Fitting a nanobody to an XRE family transcriptional regulator

A protein surface that mixes hydrophobic and charged groups poses a chemical problem: a binder must cover the nonpolar atoms without burying a charge that has no partner. The site considered here, formed by helices and loops of an XRE family transcriptional regulator from Bacillales, is such a surface. The binder is a nanobody of 126 residues.

Target sequence: MIRSNLKAIADEAGISISRLSAEINHGKETVRKMYNDDMERYPRELLDKLCKHFNCEPGDLIKFEKDE

Starting nanobody sequence: EVQLVESGGGVVQPGGSLRLSCAASGFTLSSYTMYWYRQAAGIERELIASILIDGTAFYVDSVKGRFTISRDNSENTMYLQMNSLRAEDTGLYYCARFRNLSGSGERGPGEGLFYWGQGTLVTVSS

Predicted complex (target, then binder):
Amino acid sequence: MIRSNLKAIADEAGISISRLSAEINHGKETVRKMYNDDMERYPRELLDKLCKHFNCEPGDLIKFEKDE
Amino acid sequence: EVQLVESGGGVVQPGGSLRLSCAASGFTLSSYTMYWYRQAAGIERELIASILIDGTAFYVDSVKGRFTISRDNSENTMYLQMNSLRAEDTGLYYCARFRNLSGSGERGPGEGLFYWGQGTLVTVSS
């Protein structure tokens, strides 16, 4: 299953959903959905902003995890 | 290659002021979002302020109105002006920049998300 890795990155950095939303200038509800791994579709614009912000690639933000 | 060196810490009384410096080398400071963290004894590092590439600054509520983050791009240095210091502000202060998380090998085994400096100690006591 594809999982969002945003929570792990944001928690390690100590950045709240509200702070991250403001820093990347993207809607808080959308950021919250990705943070909570509750996002069915990943918008290109959101991934672009997060990659720029975290100095990373999309594969750092979303991971394929094999089920148990 | 990437180095961050904090300085300017010291011992001050409550209500006093300090100005911390973060000298960067190996990269252009204004090309990255930069952060200030602090760590009191026995607790995790706490994010306190950030400055975006465009110069917009963000602060946690506990320091808002008392601390000001700024930078001098000609000196490749970031600053944290700390006013109205309180005992709760005591701790080790670090500046930080995100590592490149993929592809380059910048984030090796056991390395976290950030490049860190060694920290500068701020002690607020009467």

Nothing here is measured in a laboratory; all structures and outcomes are computed. Residues are numbered sequentially along each chain, without an antibody numbering scheme. Each variant is made from the running best nanobody and compared with it.

In the starting model, the binder's CDR2 region lies against target Arg19, Ala22 and Glu23, while Tyr35 of CDR1 hydrogen-bonds to target Glu23 and His53. The long CDR3 loop covers target Ile9, Glu12 and Ala13 and much of the stretch from His53 to Asp60.

With L101W, the predicted affinity of the binder for the target rises. The original CDR3 leucine rests against target Cys56 and shares a main-chain hydrogen bond with Asn55. The tryptophan instead bonds through its backbone to target Asp60, and the nanobody shifts. Binder Ser31 and Thr33 now reach target Asn55 and His53, respectively, while binder Tyr35 lets go of target Ile15 and Glu23. The benefit may come from this repositioning, since the new ring shows no steady packing of its own. L101W becomes the running best.

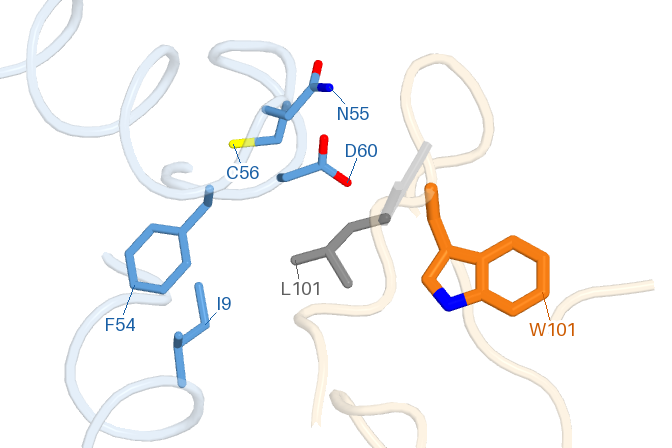
L101W near target Ile9, Phe54, Asn55, Cys56 and Asp60, with the old side chain in gray, the new one in orange and target residues in blue. These views use one predicted model apiece and draw its polar contacts as dashes; the discussion ignores those that don't recur across predictions.

When introduced into this binder, F114Y is predicted to impair binding severely. In the running best, Phe114 of CDR3 lies against target Ile9, Glu12 and Ala13, with a hydrogen bond from its backbone to Glu12. The tyrosine variant cannot be placed reliably on the target. A hydroxyl may be costly to bury in this largely nonpolar spot, but there is no dependable structure to confirm that. Phe114 stays.

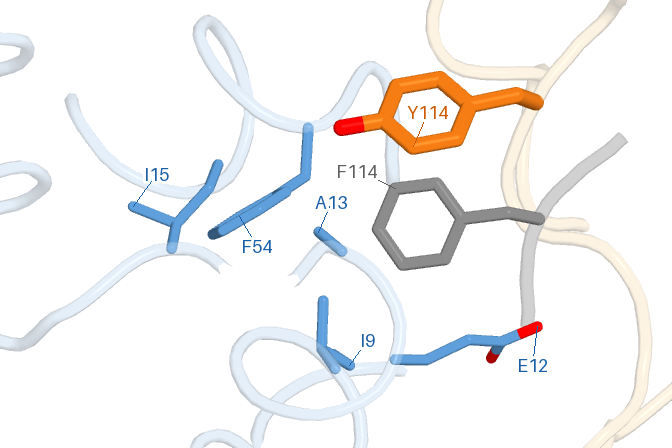
F114Y beside target Ile9, Glu12, Ala13, Ile15 and Phe54.

Variant S50T/F98Y/F114L is predicted to be affinity-enhancing. In CDR2, Thr50 keeps the serine's hydrogen bond to target Glu23 and adds packing there, though a bond to Arg19 is lost. In CDR3, Phe98 had touched target Ile9, Phe54, Cys56 and Asp60, whereas Tyr98 lies against Ala13, His53 and Phe54 and bonds through its backbone to Asn55. Binder Leu114 only grazes the helix that the phenylalanine covered.

The nanobody shifts again, bringing its Trp101 onto target Ile9 and restoring the bond from its Tyr35 to target Glu23. This comparison cannot divide the credit among the mutations, and all three are carried forward.

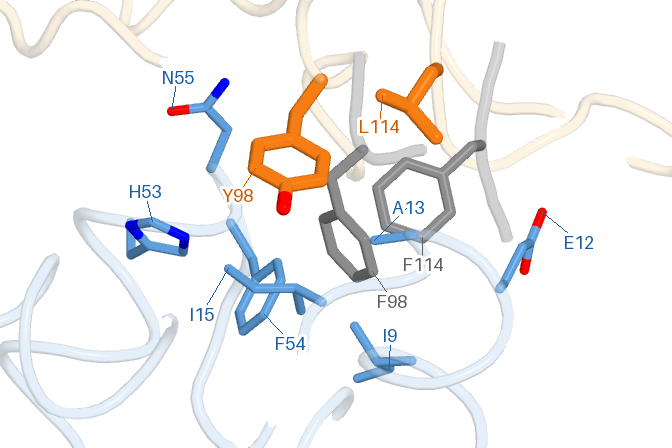
F98Y and F114L with target residues including Glu12, Ala13, His53, Phe54 and Asn55.

With F58Y/N100I/W101G, the computed affinity falls sharply. Binder Tyr58 gains a hydrogen bond to the backbone of target Ala22 but loses the phenylalanine's packing against Arg19. Binder Trp101 had covered target Ile9, Cys56 and Asp60 and paired with the backbone of Asn55, and glycine retains almost none of this. Binder Ile100, replacing a marginal asparagine, moves onto much of the vacated patch. It is plausibly a poor substitute for the broad indole ring and the backbone pairing, although the mutations are not separated. The variant is discarded.

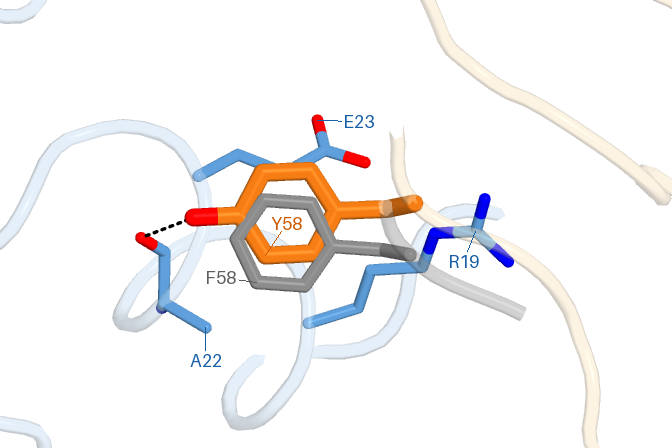
F58Y beside target Arg19, Ala22 and Glu23.

When introduced into the running best, L113V has essentially no effect on predicted binding. At this CDR3 position, leucine and valine both contact target Ile9, Glu12 and Ala13 and bond through the backbone to Glu12. The shorter side chain appears sufficient, and added packing by binder Tyr35 and Leu114 brings no evident advantage. The running best is unchanged.

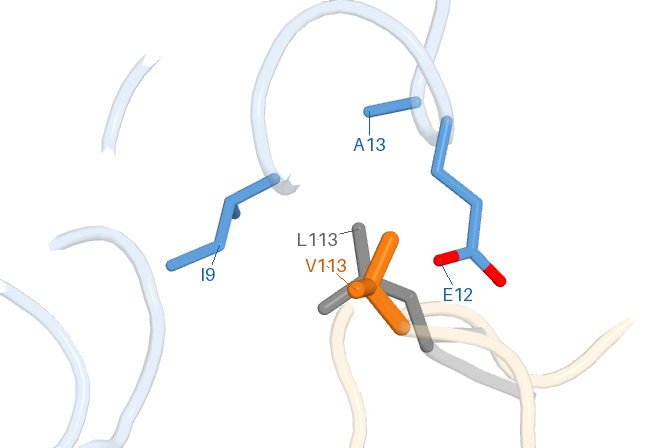
L113V beside target Ile9, Glu12 and Ala13.

Variant F58Y/Y59F/R107D is modelled as strongly affinity-lowering. The CDR2 mutations preserve their contacts: the ring at 58 still covers target Arg19, Ala22 and Glu23, and the backbone at 59 still bonds to Arg19. In CDR3, however, Arg107 had formed a salt bridge with target Glu12, and aspartate finds no lasting partner. Reversing a charge next to an acidic residue is the likeliest cause, though it is not tested alone. None of the three is kept.

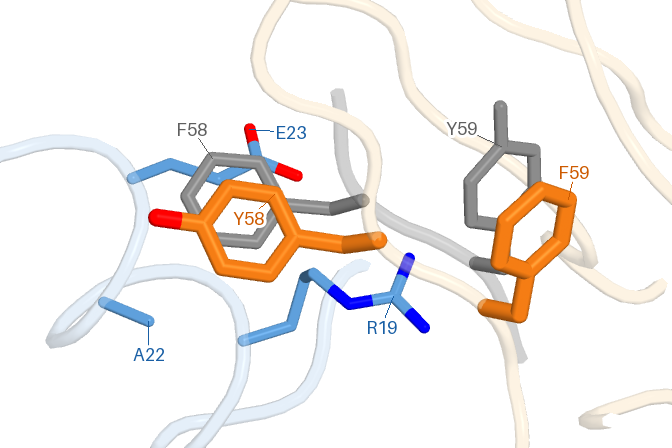
F58Y and Y59F beside target Arg19, Ala22 and Glu23.

With S31T/I53T/L113V, the predicted affinity rises. Neither position 31 in CDR1 nor position 53 in CDR2 touches the target steadily, before or after mutation. Binder Val113 keeps the leucine's contacts, while binder Tyr35 gains packing against target Glu23 and binder Leu114 against target Ala13. The same changes accompany the neutral L113V alone, so the contacts do not explain the improvement. One or both threonines may act indirectly, perhaps on loop shape. This variant becomes the running best.

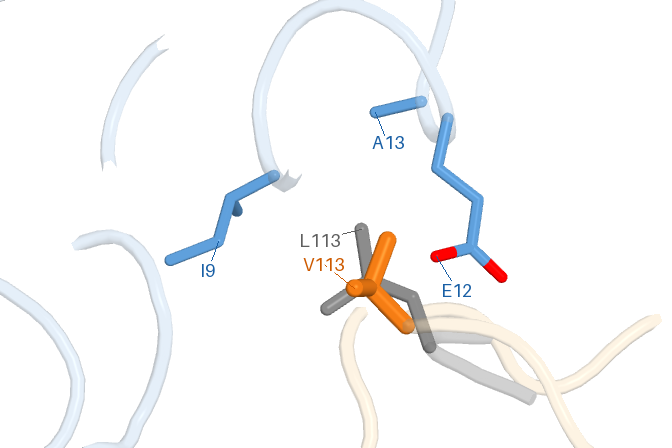
L113V with target Ile9, Glu12 and Ala13.

When introduced together, F58W/Y59D/Y98I are expected to impair binding greatly. Binder Phe58 had covered target Arg19, Ala22 and Glu23, binder Tyr59 had brushed Arg19, and binder Tyr98 had rested on target Ala13, His53 and Phe54. No trustworthy arrangement of the complex emerges for the variant. Reshaping two aromatic contacts at once may be too disruptive, but the cause cannot be localized. The mutations are dropped.

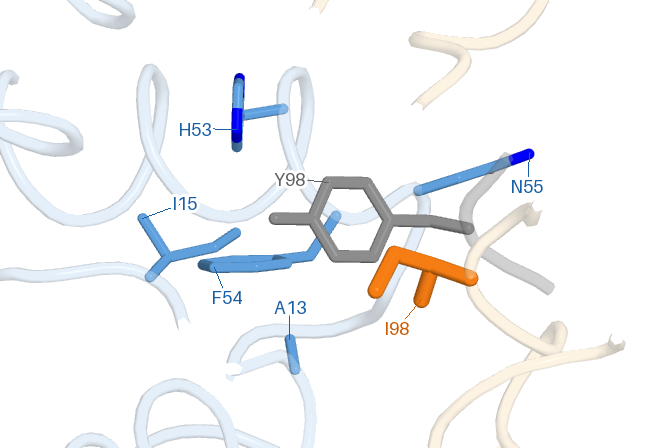
Y98I with target Ala13, Ile15, His53, Phe54 and Asn55.

Variant Y98L/N100T/L114V is predicted to lower affinity by a wide margin. Of the tyrosine's target partners, Leu98 keeps only Phe54. Binder Thr100 remains peripheral, and Val114 touches target Glu12 as well as Ala13. Farther away, binder Tyr35 and Leu52 lose their hold on target Glu23. A flat ring at 98 may therefore help seat the rest of the interface, although the other CDR3 mutations could contribute. The running best stands.

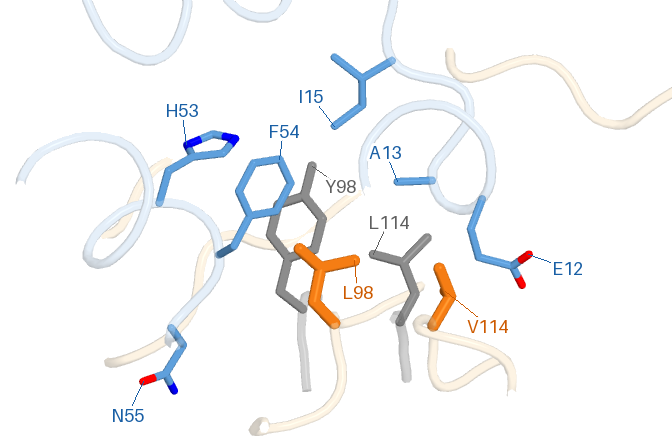
Y98L and L114V with target residues including Glu12, Ala13, His53 and Phe54.

With F58N/Y98F/G112H, the modelled affinity falls. Binder Asn58 scarcely reaches the helix that phenylalanine covered. Binder Phe98 trades target His53 and Asn55 for Ile9 and Ile15, and binder Trp101 loses its backbone pairing with target Asn55. In CDR3, His112 packs against target Glu12 and bonds to its backbone, where glycine hardly made contact. This and new CDR1 contacts apparently fail to repay the losses, and the variant is set aside.

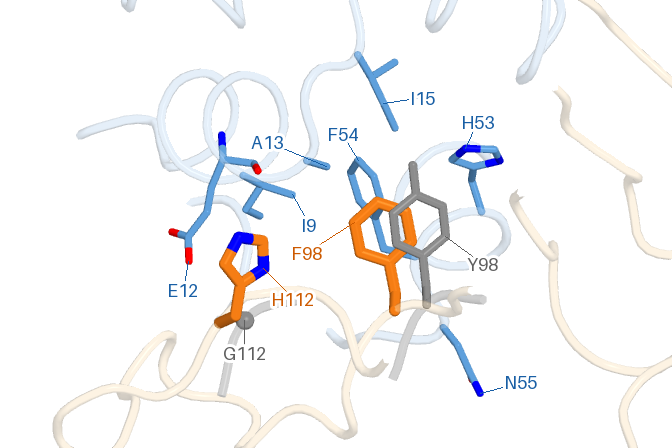
Y98F and G112H with target residues including Ile9, Glu12, Ile15, His53 and Phe54.

When introduced alone, Y35T severely impairs predicted binding. The CDR1 tyrosine hydrogen-bonds to target Glu23 and His53, linking two parts of the site. Threonine also carries a hydroxyl but makes no stable contact, presumably because it is too short. The nanobody shifts, and its Thr50, Leu52 and Phe58 lose contacts with target Arg19 or Glu23. A hydrogen-bonding group is useful only if the side chain can deliver it to its partner. Tyr35 is retained.

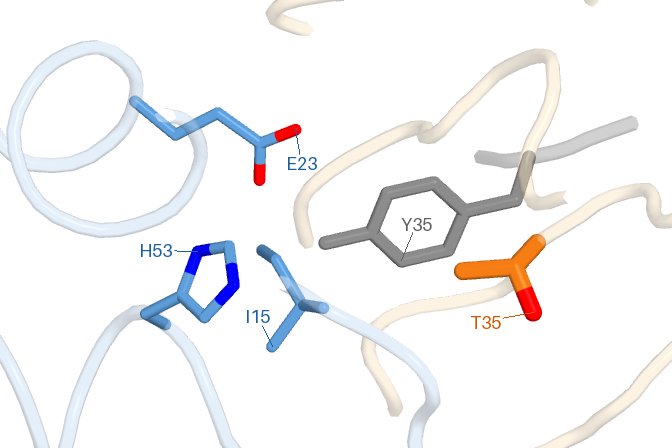
Y35T with target Ile15, Glu23 and His53.

Variant A57T is computed to be roughly affinity-preserving. Neither alanine nor threonine at this CDR2 position makes lasting contact with the target, which probably explains the tolerance. The mutation is not carried forward.

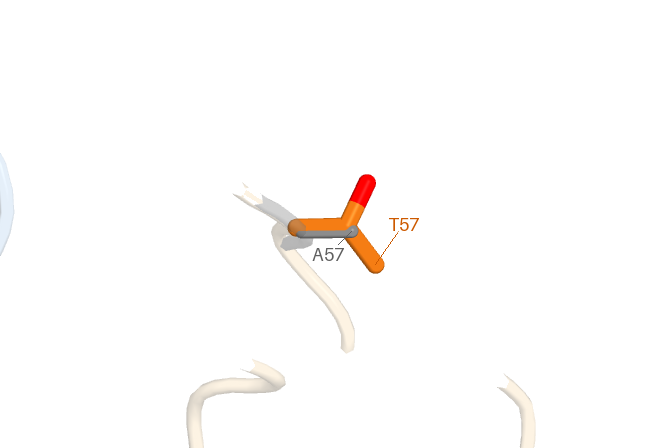
A57T, with no target residue close enough to be drawn.

With T50S, the predicted affinity falls. Both residues at this CDR2 position hydrogen-bond to target Arg19 and Glu23 in the present background, but only threonine also packs against Glu23. This reversion isolates one mutation from the earlier S50T/F98Y/F114L set and suggests that the threonine methyl group is useful. Even a charged residue such as glutamate has methylene groups to pack against. Thr50 stays.

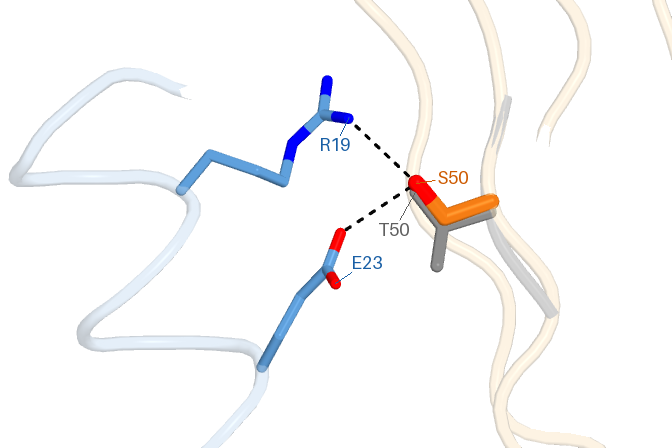
T50S beside target Arg19 and Glu23.

When introduced into the running best, Y59T/S102F/E111D is predicted to weaken binding greatly. Binder Thr59 gains a backbone hydrogen bond to target Arg19, and binder position 111 remains at the fringe of target Glu12. In CDR3, Phe102 still touches target Glu57 but cannot supply the serine's hydrogen bond. The salt bridge from binder Arg107 to target Glu12 also disappears. Depriving these carboxylates of polar partners is a reasonable explanation, though no single mutation can be blamed. The variant is rejected.

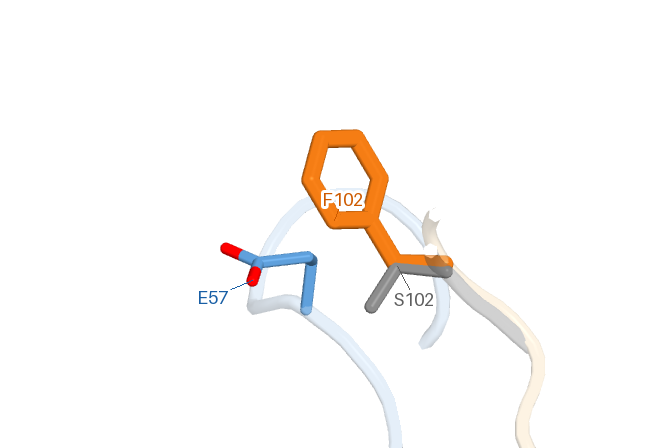
S102F beside target Glu57.

Variant F58I/G112H/V113F is modelled as strongly affinity-lowering. Binder Ile58 loses the ring's contact with target Ala22, while binder His112 gains packing and a hydrogen bond at target Glu12. The bulky Phe113 reaches target Ala8 and gives up Ala13. Binder Tyr98 and Trp101 both lose their backbone bonds to target Asn55, which suggests that added bulk in one part of CDR3 may displace another. The running best is kept.

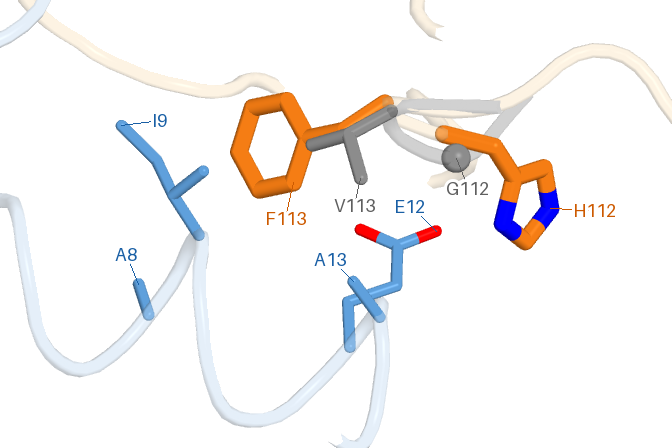
V113F and G112H with target Ala8, Ile9, Glu12 and Ala13.

With F58Y/Y59R/G112A, the expected affinity drops steeply. Binder Tyr58 retains the ring's packing and adds a bond to the backbone of target Ala22. Binder positions 59 and 112 remain marginal, and the only loss is the packing of binder Val113 against target Ala13. These small changes do not account for so large an effect. Repulsion between the new arginine and target Arg19 is possible, as is a need for glycine's flexibility at 112. The mutations are not adopted.

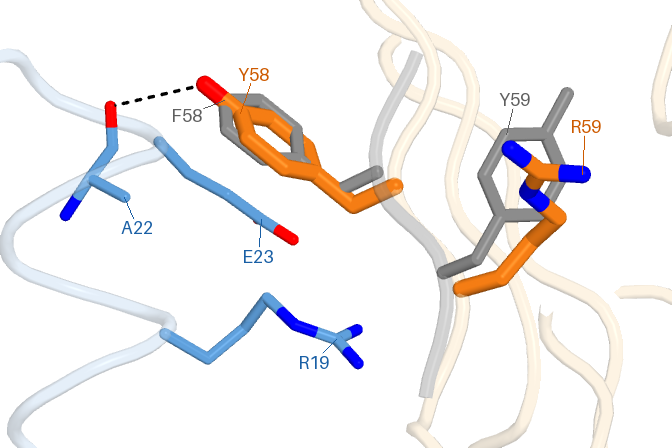
F58Y and Y59R beside target Arg19, Ala22 and Glu23.

When introduced together, L52D/N100L/V113M severely impair predicted binding. Binder Leu52 had rested against target Glu23, binder Asn100 had skimmed target Asn55, and binder Val113 had covered target Ile9, Glu12 and Ala13. The variant's position on the target is too uncertain for new contacts to be read. Aspartate in CDR2 could repel target Glu23, but that is an inference from chemistry alone. The variant is discarded.

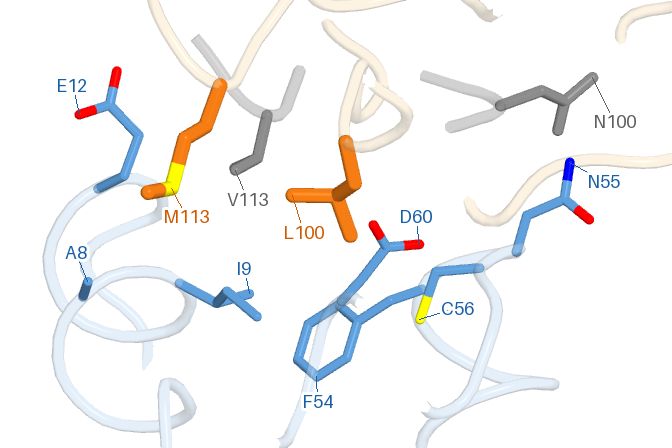
V113M and N100L with target residues including Ile9, Glu12, Phe54 and Asn55.

The best design overall is therefore S31T/S50T/I53T/F98Y/L101W/L113V/F114L. It is predicted to bind far better than the starting nanobody, with moderate confidence in the modelled interface.

Final nanobody sequence: EVQLVESGGGVVQPGGSLRLSCAASGFTLSTYTMYWYRQAAGIERELIATILTDGTAFYVDSVKGRFTISRDNSENTMYLQMNSLRAEDTGLYYCARYRNWSGSGERGPGEGVLYWGQGTLVTVSS

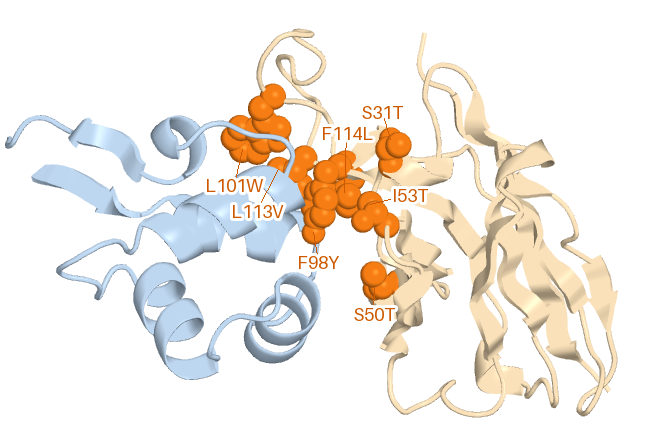
The final complex, with the target in pale blue, the binder in pale orange and side chains that differ from the start as orange spheres.

The predictions favor a binder that combines aromatic packing with well-placed polar partners. Around target Arg19 and Glu23, they favor a tyrosine at binder position 35 that also reaches target His53, and a threonine at 50 that both bonds and packs. Single mutations support both choices. Binder Leu52 and Phe58 add nonpolar cover, and every variant replacing either fares worse, though always with other mutations present.

In CDR3, the predictions favor Trp101 over target Ile9, Cys56 and Asp60, and Tyr98 against target Ala13, His53 and Phe54, with both backbones bonded to target Asn55. Modest aliphatic side chains suffice at binder positions 113 and 114. Target Glu12 and Glu57 appear best served by a positive charge at binder position 107 and a small hydrogen-bond donor at 102, respectively. The changes to avoid are shortening Tyr35 or Thr50 and, in the one background tested, placing tyrosine at 114. Combined mutations also argue, less directly, against removing the rings at 58, 98 or 101, enlarging 112 and 113, or setting acidic side chains opposite the target's glutamates.